Engineer: The target is a thiamine phosphate synthase/TenI domain-containing protein from Campylobacterota: MRLYALLDEASLQRHGWSIERFVRRAMDLNAEIVQYRNKNGTASFIESRLKTITKLFGGKVIVNDHPELSDICDGVHLGQDDVMRYGTTIDGAVESLRNIVGHERWIGLSTHNRQEIETANRLDIDYVGLGACRATSTKSDANPLGCKKLSKLASLSKHPVAAIGGVKLDDVIEHVTWIVVGSGLYDD

The starting minibinder is: VKDESPNRSPRTRARVRDVMAEKARAYMREHGGTIEDALAVLAEKFDLAREEVEDARQALRAS

In silico complex, binder last:
Amino acid sequence: MRLYALLDEASLQRHGWSIERFVRRAMDLNAEIVQYRNKNGTASFIESRLKTITKLFGGKVIVNDHPELSDICDGVHLGQDDVMRYGTTIDGAVESLRNIVGHERWIGLSTHNRQEIETANRLDIDYVGLGACRATSTKSDANPLGCKKLSKLASLSKHPVAAIGGVKLDDVIEHVTWIVVGSGLYDD
Amino acid sequence: VKDESPNRSPRTRARVRDVMAEKARAYMREHGGTIEDALAVLAEKFDLAREEVEDARQALRAS
């Protein structure tokens, strides 16, 4: 499976890893994408982290939830609630995000069910996240999809799908373009 | 097949093209038939525009 590495700042600190160590691990595993996620960081701190990752990583670098920082990396990823900050409808919100991010950079959108995938199919985005495959301690997912249902839902997407939420490095999921792995990368 | 495509960036259009081409290959592996048989099924299922069908057709024929 093609790897999408999720670099979560809280997870990095909890494991005591440097950002350089995580990026090295992702490269050793031939990751195509690294997402940087920091729910509580300042924009200045996140910008500094993105510059470090971009220097080290030759693949795509995606920032979580900071479209204003997409010009120093390769794109942005947003959740359903976060995307709605940019418009009164999801169509208008994505149009506004595309104006911020431009044509050369990626927009990713989290999805969790059939309706969200079918809605995403009409949007000017580059990929969807789809989860959760399993329950995780880092998410408030009371009811994960399971990897079988995740695969079935992925088959409905017009966009490339990144499977997320408790995904393991050795998982094989049909109809998915990438597997998103975060905590599983710390077991080297 | 609809006449108008969604308003997409060139990169998004290329990624949708590649996804549709792979779905068409999977359809042909499972059900047989021609490229046009697979594209007709996908066009209805995904409400594809004419240009989205043509993009996928070209990707399938180039491989």
């Amino acid at each position: 499976m093609r790897l999408y590495a999720l670099l979560d700042e809280a997870s990095l600190q909890r494991h005591g890893w440097s950002i350089e160590r995580f990026v090295r691990r992702a490269m050793d595993l031939n990751a195509e994408i690294v997402q940087y996620r920091n729910k509580n960081g300042t924009a200045s701190f996140i910008e500094s982290r993105l510059k470090t990752i971009t220097k080290l990583f030759g693949g795509k670098v995606i920032v979580n939830d900071h479209p204003e920082l997409s010009d120093i990396c390769d794109g942005v990823h947003l959740g359903q609630d976060d995307v709605m900050r940019y418009g009164t409808t999801i169509d208008g919100a994505v149009e506004s995000l595309r104006n911020i991010v431009g044509h050369e950079r990626w927009i990713g959108l989290s999805t969790h069910n059939r309706q969200e995938i079918e809605t995403a199919n009409r949007l000017d985005i580059d990929y969807v996240g789809l989860g959760a495959c399993r329950a995780t301690s880092t998410k408030s997912d009371a009811n994960p999809l399971g990897c079988k249902k995740l695969s079935k839902l992925a088959s409905l997407s017009k966009h490339p799908v990144a499977a997320i939420g408790g995904v393991k490095l050795d998982d094989v999921i049909e109809h998915v373009t990438w597997i998103v792995v975060g905590s599983g990368l710390y077991d080297d | 097949v609809k006449d108008e495509s969604p308003n997409r960036s060139p990169r998004t259009r290329a990624r949708v093209r590649d996804v549709m081409a792979e779905k068409a290959r999977a359809y042909m592996r499972e059900h047989g038939g021609t490229i046009e048989d697979a594209l007709a099924v996908l066009a209805e299922k995904f409400d594809l525009a004419r240009e989205e069908v043509e993009d996928a057709r070209q990707a399938l024929r180039a491989s």

Analyst: Every structure and binding effect here is computed rather than measured.

Engineer: Would I regret ordering R15V, V16T and F46Q together?

Analyst: Probably; predicted binding gets worse. In the starting binder, Arg15 rests on target Trp106, Asp126 and Pro160, Val16 on target Lys158, and Phe46 on target Leu156 and Lys158. The variant has no reliable pose. Lost packing may explain that, but no single mutation can be blamed.

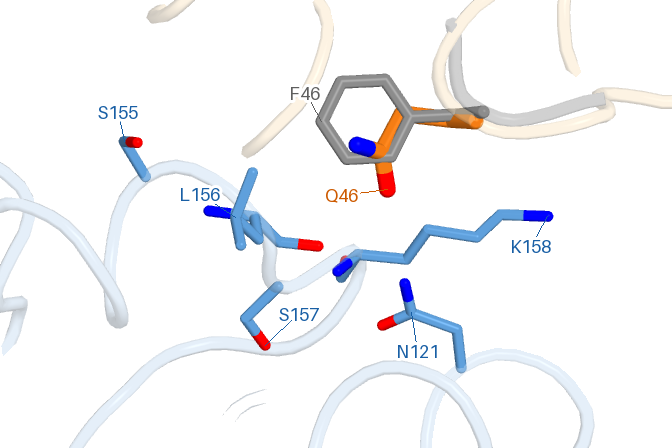
F46Q overlaid on the earlier pose near target Leu156 and Lys158, with the old side chain gray, the new one orange and target residues blue. The close-ups each come from a single predicted structure, whose polar contacts are dashed; the text goes by what most predictions agree on, which may be fewer bonds.

Engineer: Assess whether K23W damages binding.

Analyst: It does; modelled binding suffers badly. Binder Lys23, on helix 1, hydrogen-bonds to the backbone of target Ser155 and Ser157. With tryptophan, no convincing complex forms, perhaps because the bulky ring cannot fit against that backbone.

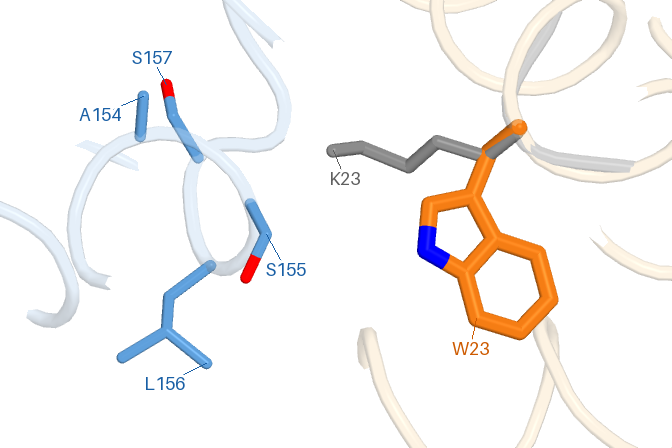
K23W overlaid on the earlier pose beside target Ser155 and Ser157.

Engineer: Is the binder worse than the current lead after R11S, F46W and L48V?

Analyst: Yes, it is predicted to bind far worse. Binder Arg11 forms a salt bridge and a backbone hydrogen bond with target Glu104, while binder Phe46 packs against target Lys158 and Leu48 only grazes it. The variant cannot be placed reliably. Serine probably lacks arginine's reach, though the mutations' effects aren't separable.

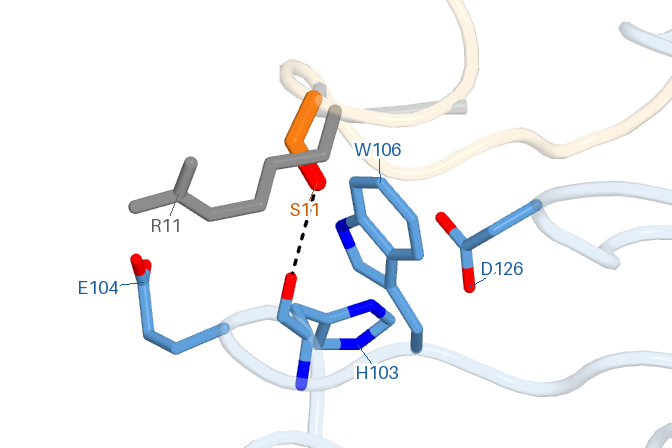
R11S near target Glu104, Trp106 and Asp126.

Engineer: Is T12V something I'd regret ordering?

Analyst: No, it improves predicted binding and becomes the current lead. Binder Thr12, on helix 1, hydrogen-bonds to target Asp124 and the Ile125 backbone. Valine swaps the hydroxyl for a methyl and packs against target Ile125 and Asp126, suggesting this spot prefers nonpolar contact. Binder Ser9 also gains a hydrogen bond to target His103, while binder Lys23 loses its bond to target Ser157.

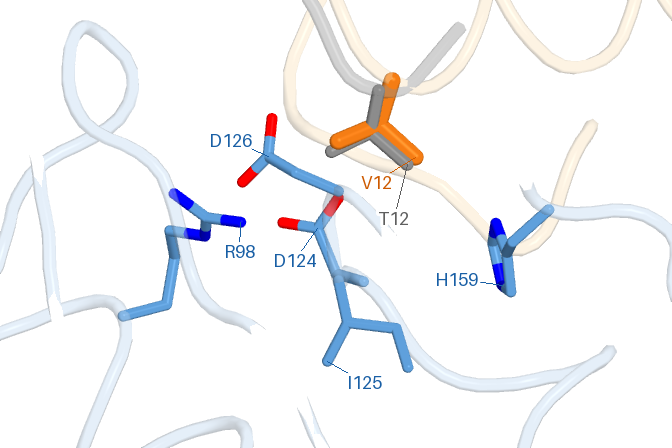
T12V beside target Asp124, Ile125 and Asp126.

Engineer: Does K23H damage binding?

Analyst: It does; computed binding falls sharply. In the current lead, Lys23 still bonds to the backbone of target Ser155. The histidine variant has no dependable pose; the shorter side chain may fail to hold that contact in this setting.

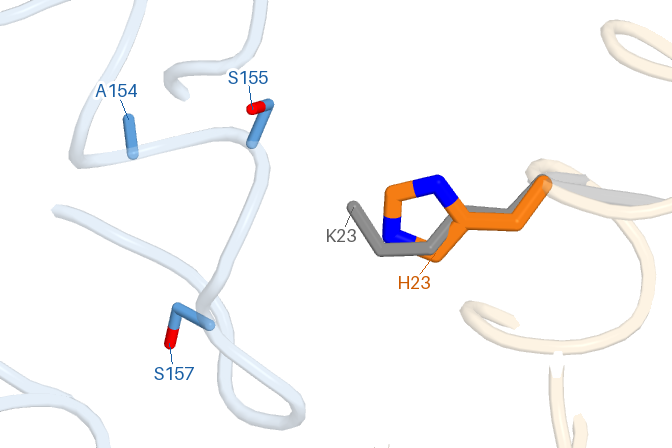
K23H overlaid on the earlier pose near target Ala154, Ser155 and Ser157.

Engineer: Does L42F make a worse binder than the current lead?

Analyst: Yes, it is expected to bind worse. Neither residue at this helix 2 position keeps steady contact with the target, so direct contacts don't explain it. The pose shifts, possibly because the larger ring alters the binder's own packing.

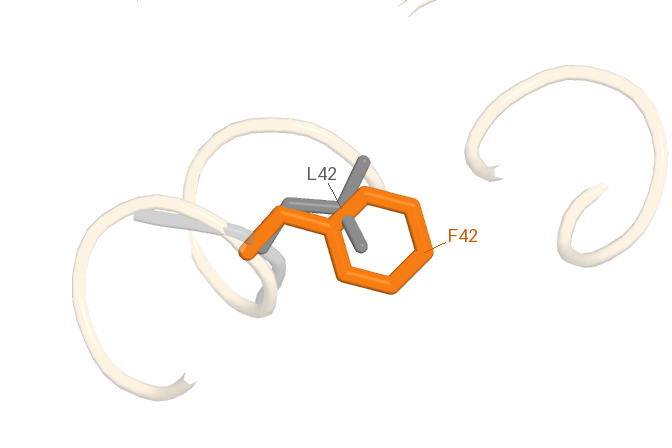
L42F, with the old binder overlaid on the new pose.

Engineer: Would I regret R8V, L48E and E52D?

Analyst: Probably; predicted binding gets much worse. Binder loop residues Arg8 and Leu48 only brush the target, but Glu52, on helix 3, forms a salt bridge with target Lys158. No credible pose emerges for the variant. Aspartate may be too short for that bridge, although the other mutations could matter too.

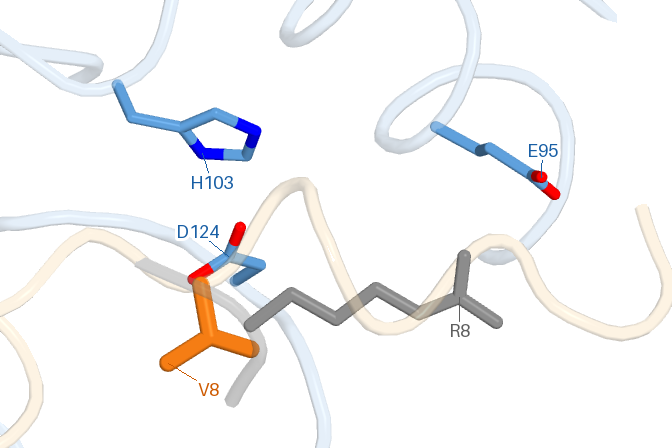
R8V overlaid on the earlier pose near target Glu95, His103 and Asp124.

Engineer: Assess whether V16E harms binding.

Analyst: It does; modelled binding suffers greatly. Binder Val16 lies against target Lys158. Glutamate might seem a natural partner for lysine, yet the variant finds no reliable pose. The contact likely depends on lysine's hydrocarbon stem, where burying a charge is costly.

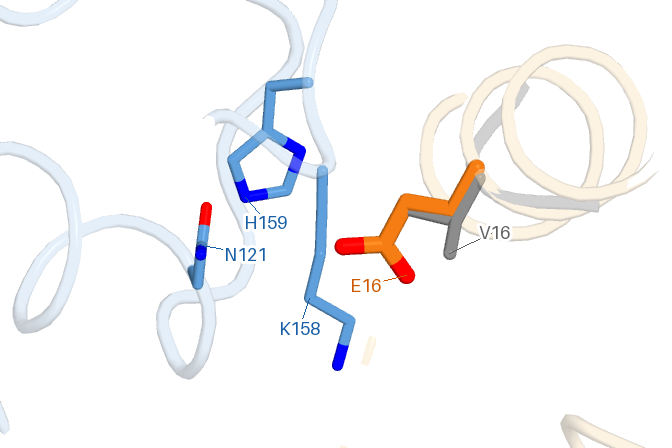
V16E overlaid on the earlier pose beside target Lys158 and His159.

Engineer: Is the binder worse after M20L?

Analyst: Yes, far worse in the prediction. Binder Met20 also leans on target Lys158, and leucine leaves the placement uncertain. Hydrophobicity alone seems insufficient; methionine's flexible, unbranched shape may matter.

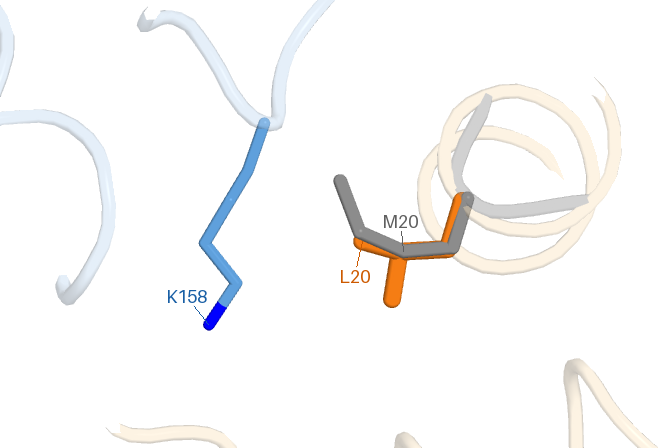
M20L overlaid on the earlier pose beside target Lys158.

Engineer: Would ordering R11D be a cause for regret?

Analyst: Probably; predicted binding drops steeply. Binder Arg11 packs against target Glu104 and bonds to its backbone, despite sitting near the positive target Lys60. Aspartate yields no trustworthy pose, plausibly because it is short and repelled by that glutamate.

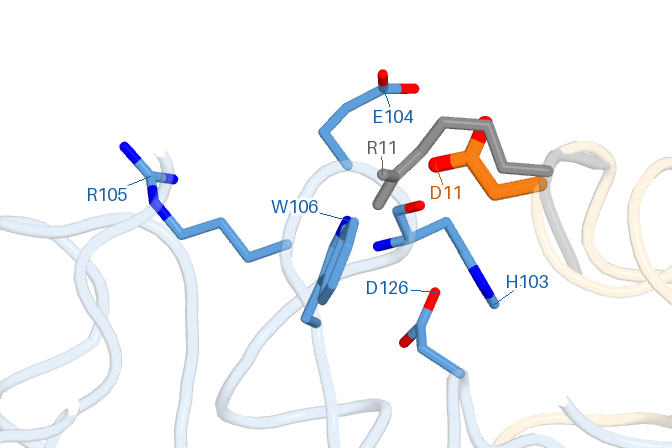
R11D overlaid on the earlier pose near target Glu104 and Asp126.

Engineer: Assess whether R15Y damages binding.

Analyst: It does; computed binding suffers severely. Binder Arg15 lies across target Trp106, Asp126 and Pro160, forming a salt bridge with the aspartate. The variant has no settled placement. Tyrosine's rigid ring may fit poorly in that space.

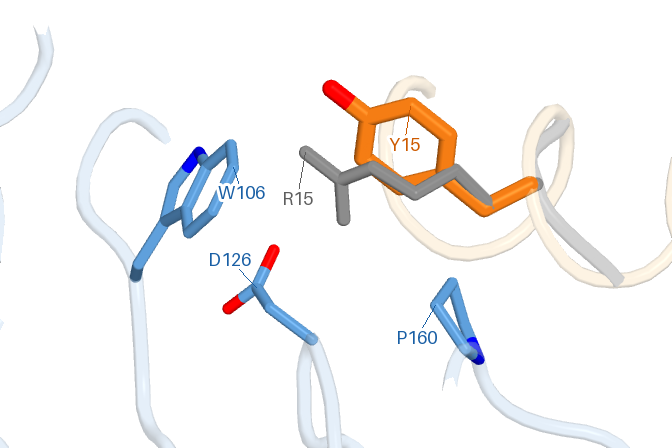
R15Y overlaid on the earlier pose beside target Trp106, Asp126 and Pro160.

Engineer: Is a variant with N7Y, S9Q and F46P worse than the current lead?

Analyst: Yes, it is predicted to bind far worse. Binder Asn7 hydrogen-bonds to the backbone of target Leu123, and binder Ser9 to target His103 and Asp124. The variant cannot be positioned confidently. Larger residues could disrupt these loop bonds, while proline removes binder Phe46's packing and may distort helix 2.

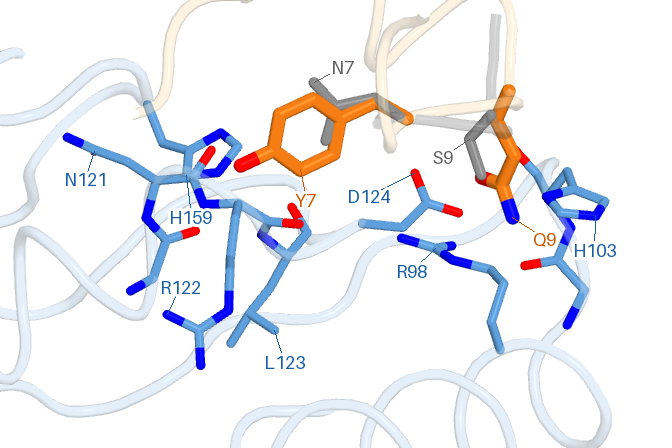
N7Y and S9Q overlaid on the earlier pose near target His103, Leu123 and Asp124.

Engineer: Would I regret ordering N7H, R15L and A26F?

Analyst: No, predicted binding improves, and this becomes the current lead. Binder Phe26 reaches target Glu174 and His175, where alanine has no lasting contact. Binder Leu15 gives up the salt bridge and target Trp106 but still packs against target Asp126 and Pro160. Binder His7 loses the backbone bond and just grazes target Asp124. Binder Arg11 now rests on target Arg105 and Trp106. Added packing may outweigh the lost polar contacts, but no mutation earns the credit alone.

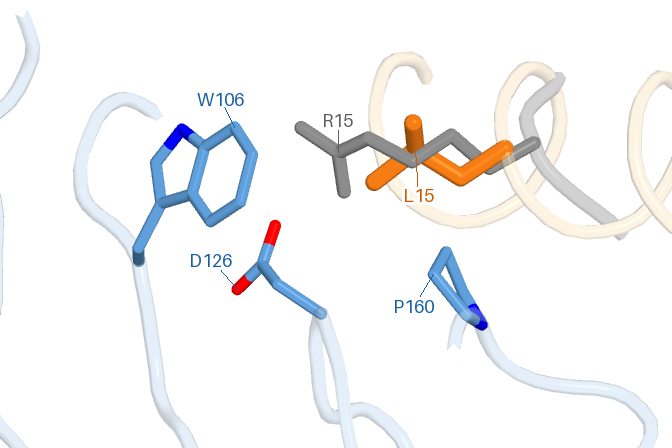
R15L beside target Trp106, Asp126 and Pro160.

Engineer: Do R8Q, F26D and L48Y damage binding?

Analyst: They do; modelled binding suffers. In the current lead, Arg8 bonds to the backbone of target Asn121 and Leu123. The variant sits differently: its Gln8 meets target Ala43 and Glu68, its Tyr48 meets target Arg85, and its Asp26 holds no steady contact. Losing the arginine's bonds and the ring's packing may together undermine the earlier pose.

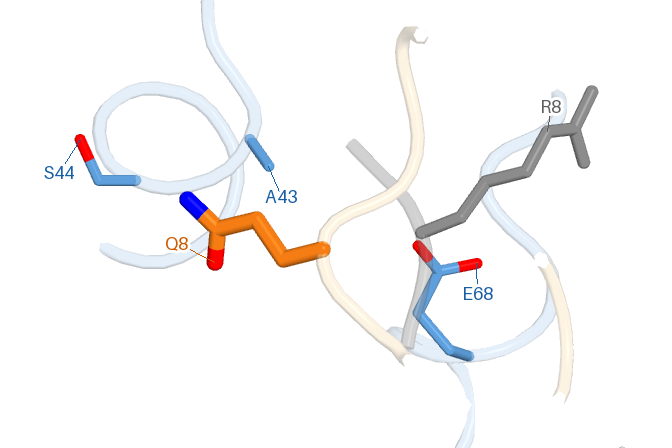
R8Q near target Ala43 and Glu68, with the old binder overlaid on the new pose.

Engineer: Is the current lead a worse binder after K23H?

Analyst: No, it is predicted to bind better, so the mutation stays. Binder Lys23 bonds to the backbone of target Ser155 and Ser157; histidine keeps the latter bond and packs against Ser155. Binder Phe46 also gains contact with target Ser157. This reverses the earlier K23H result, with N7H, R15L and A26F now present. Binder Phe26, about a helical turn away, may help seat the histidine.

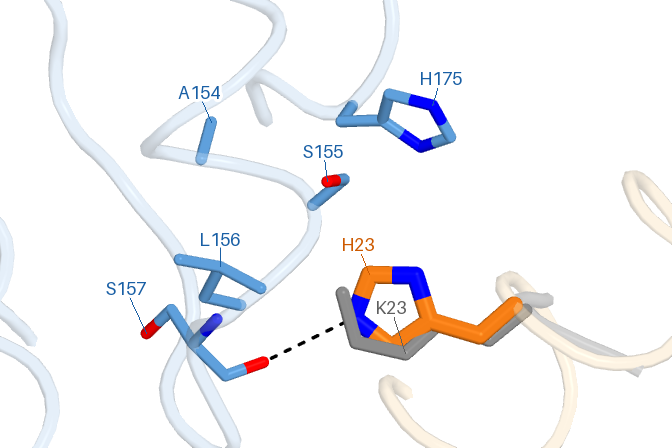
K23H beside target Ser155, Ser157 and His175.

Engineer: Which design is best overall?

Analyst: The one carrying N7H, T12V, R15L, K23H and A26F, with a confident modelled interface and far better predicted binding than the start: VKDESPHRSPRVRALVRDVMAEHARFYMREHGGTIEDALAVLAEKFDLAREEVEDARQALRAS

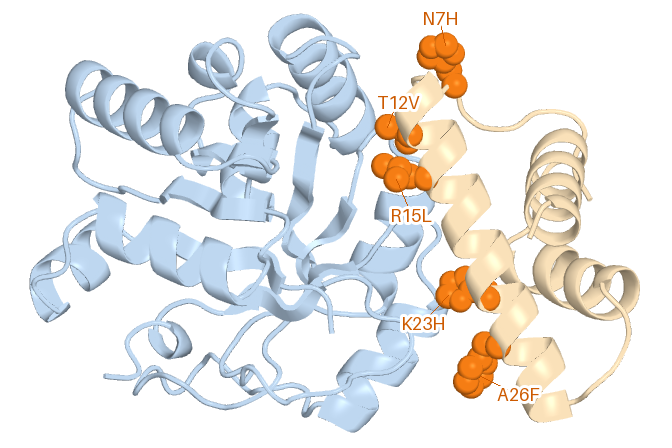
The final complex, with the target pale blue, the binder pale orange and mutated side chains as orange spheres.

Engineer: What does this target want from a binder?

Analyst: The predictions favor nonpolar packing around target Lys158 from binder Val16, Val19, Met20 and Phe46, with Glu52 supplying the opposite charge. Along binder helix 1, they favor arginine at 11 for the backbone of target His103 to Arg105 and a salt bridge to target Asp126, valine at 12, and, in combination, leucine at 15, histidine at 23 and phenylalanine at 26. Binder Arg8 and Ser9 add hydrogen bonds from the loop.

They disfavor acidic residues at binder positions 11 and 16, tyrosine at 15, leucine at 20, tryptophan at 23 and phenylalanine at 42. Histidine at 23 is favored only in the later background, so each side chain needs judging alongside its neighbors.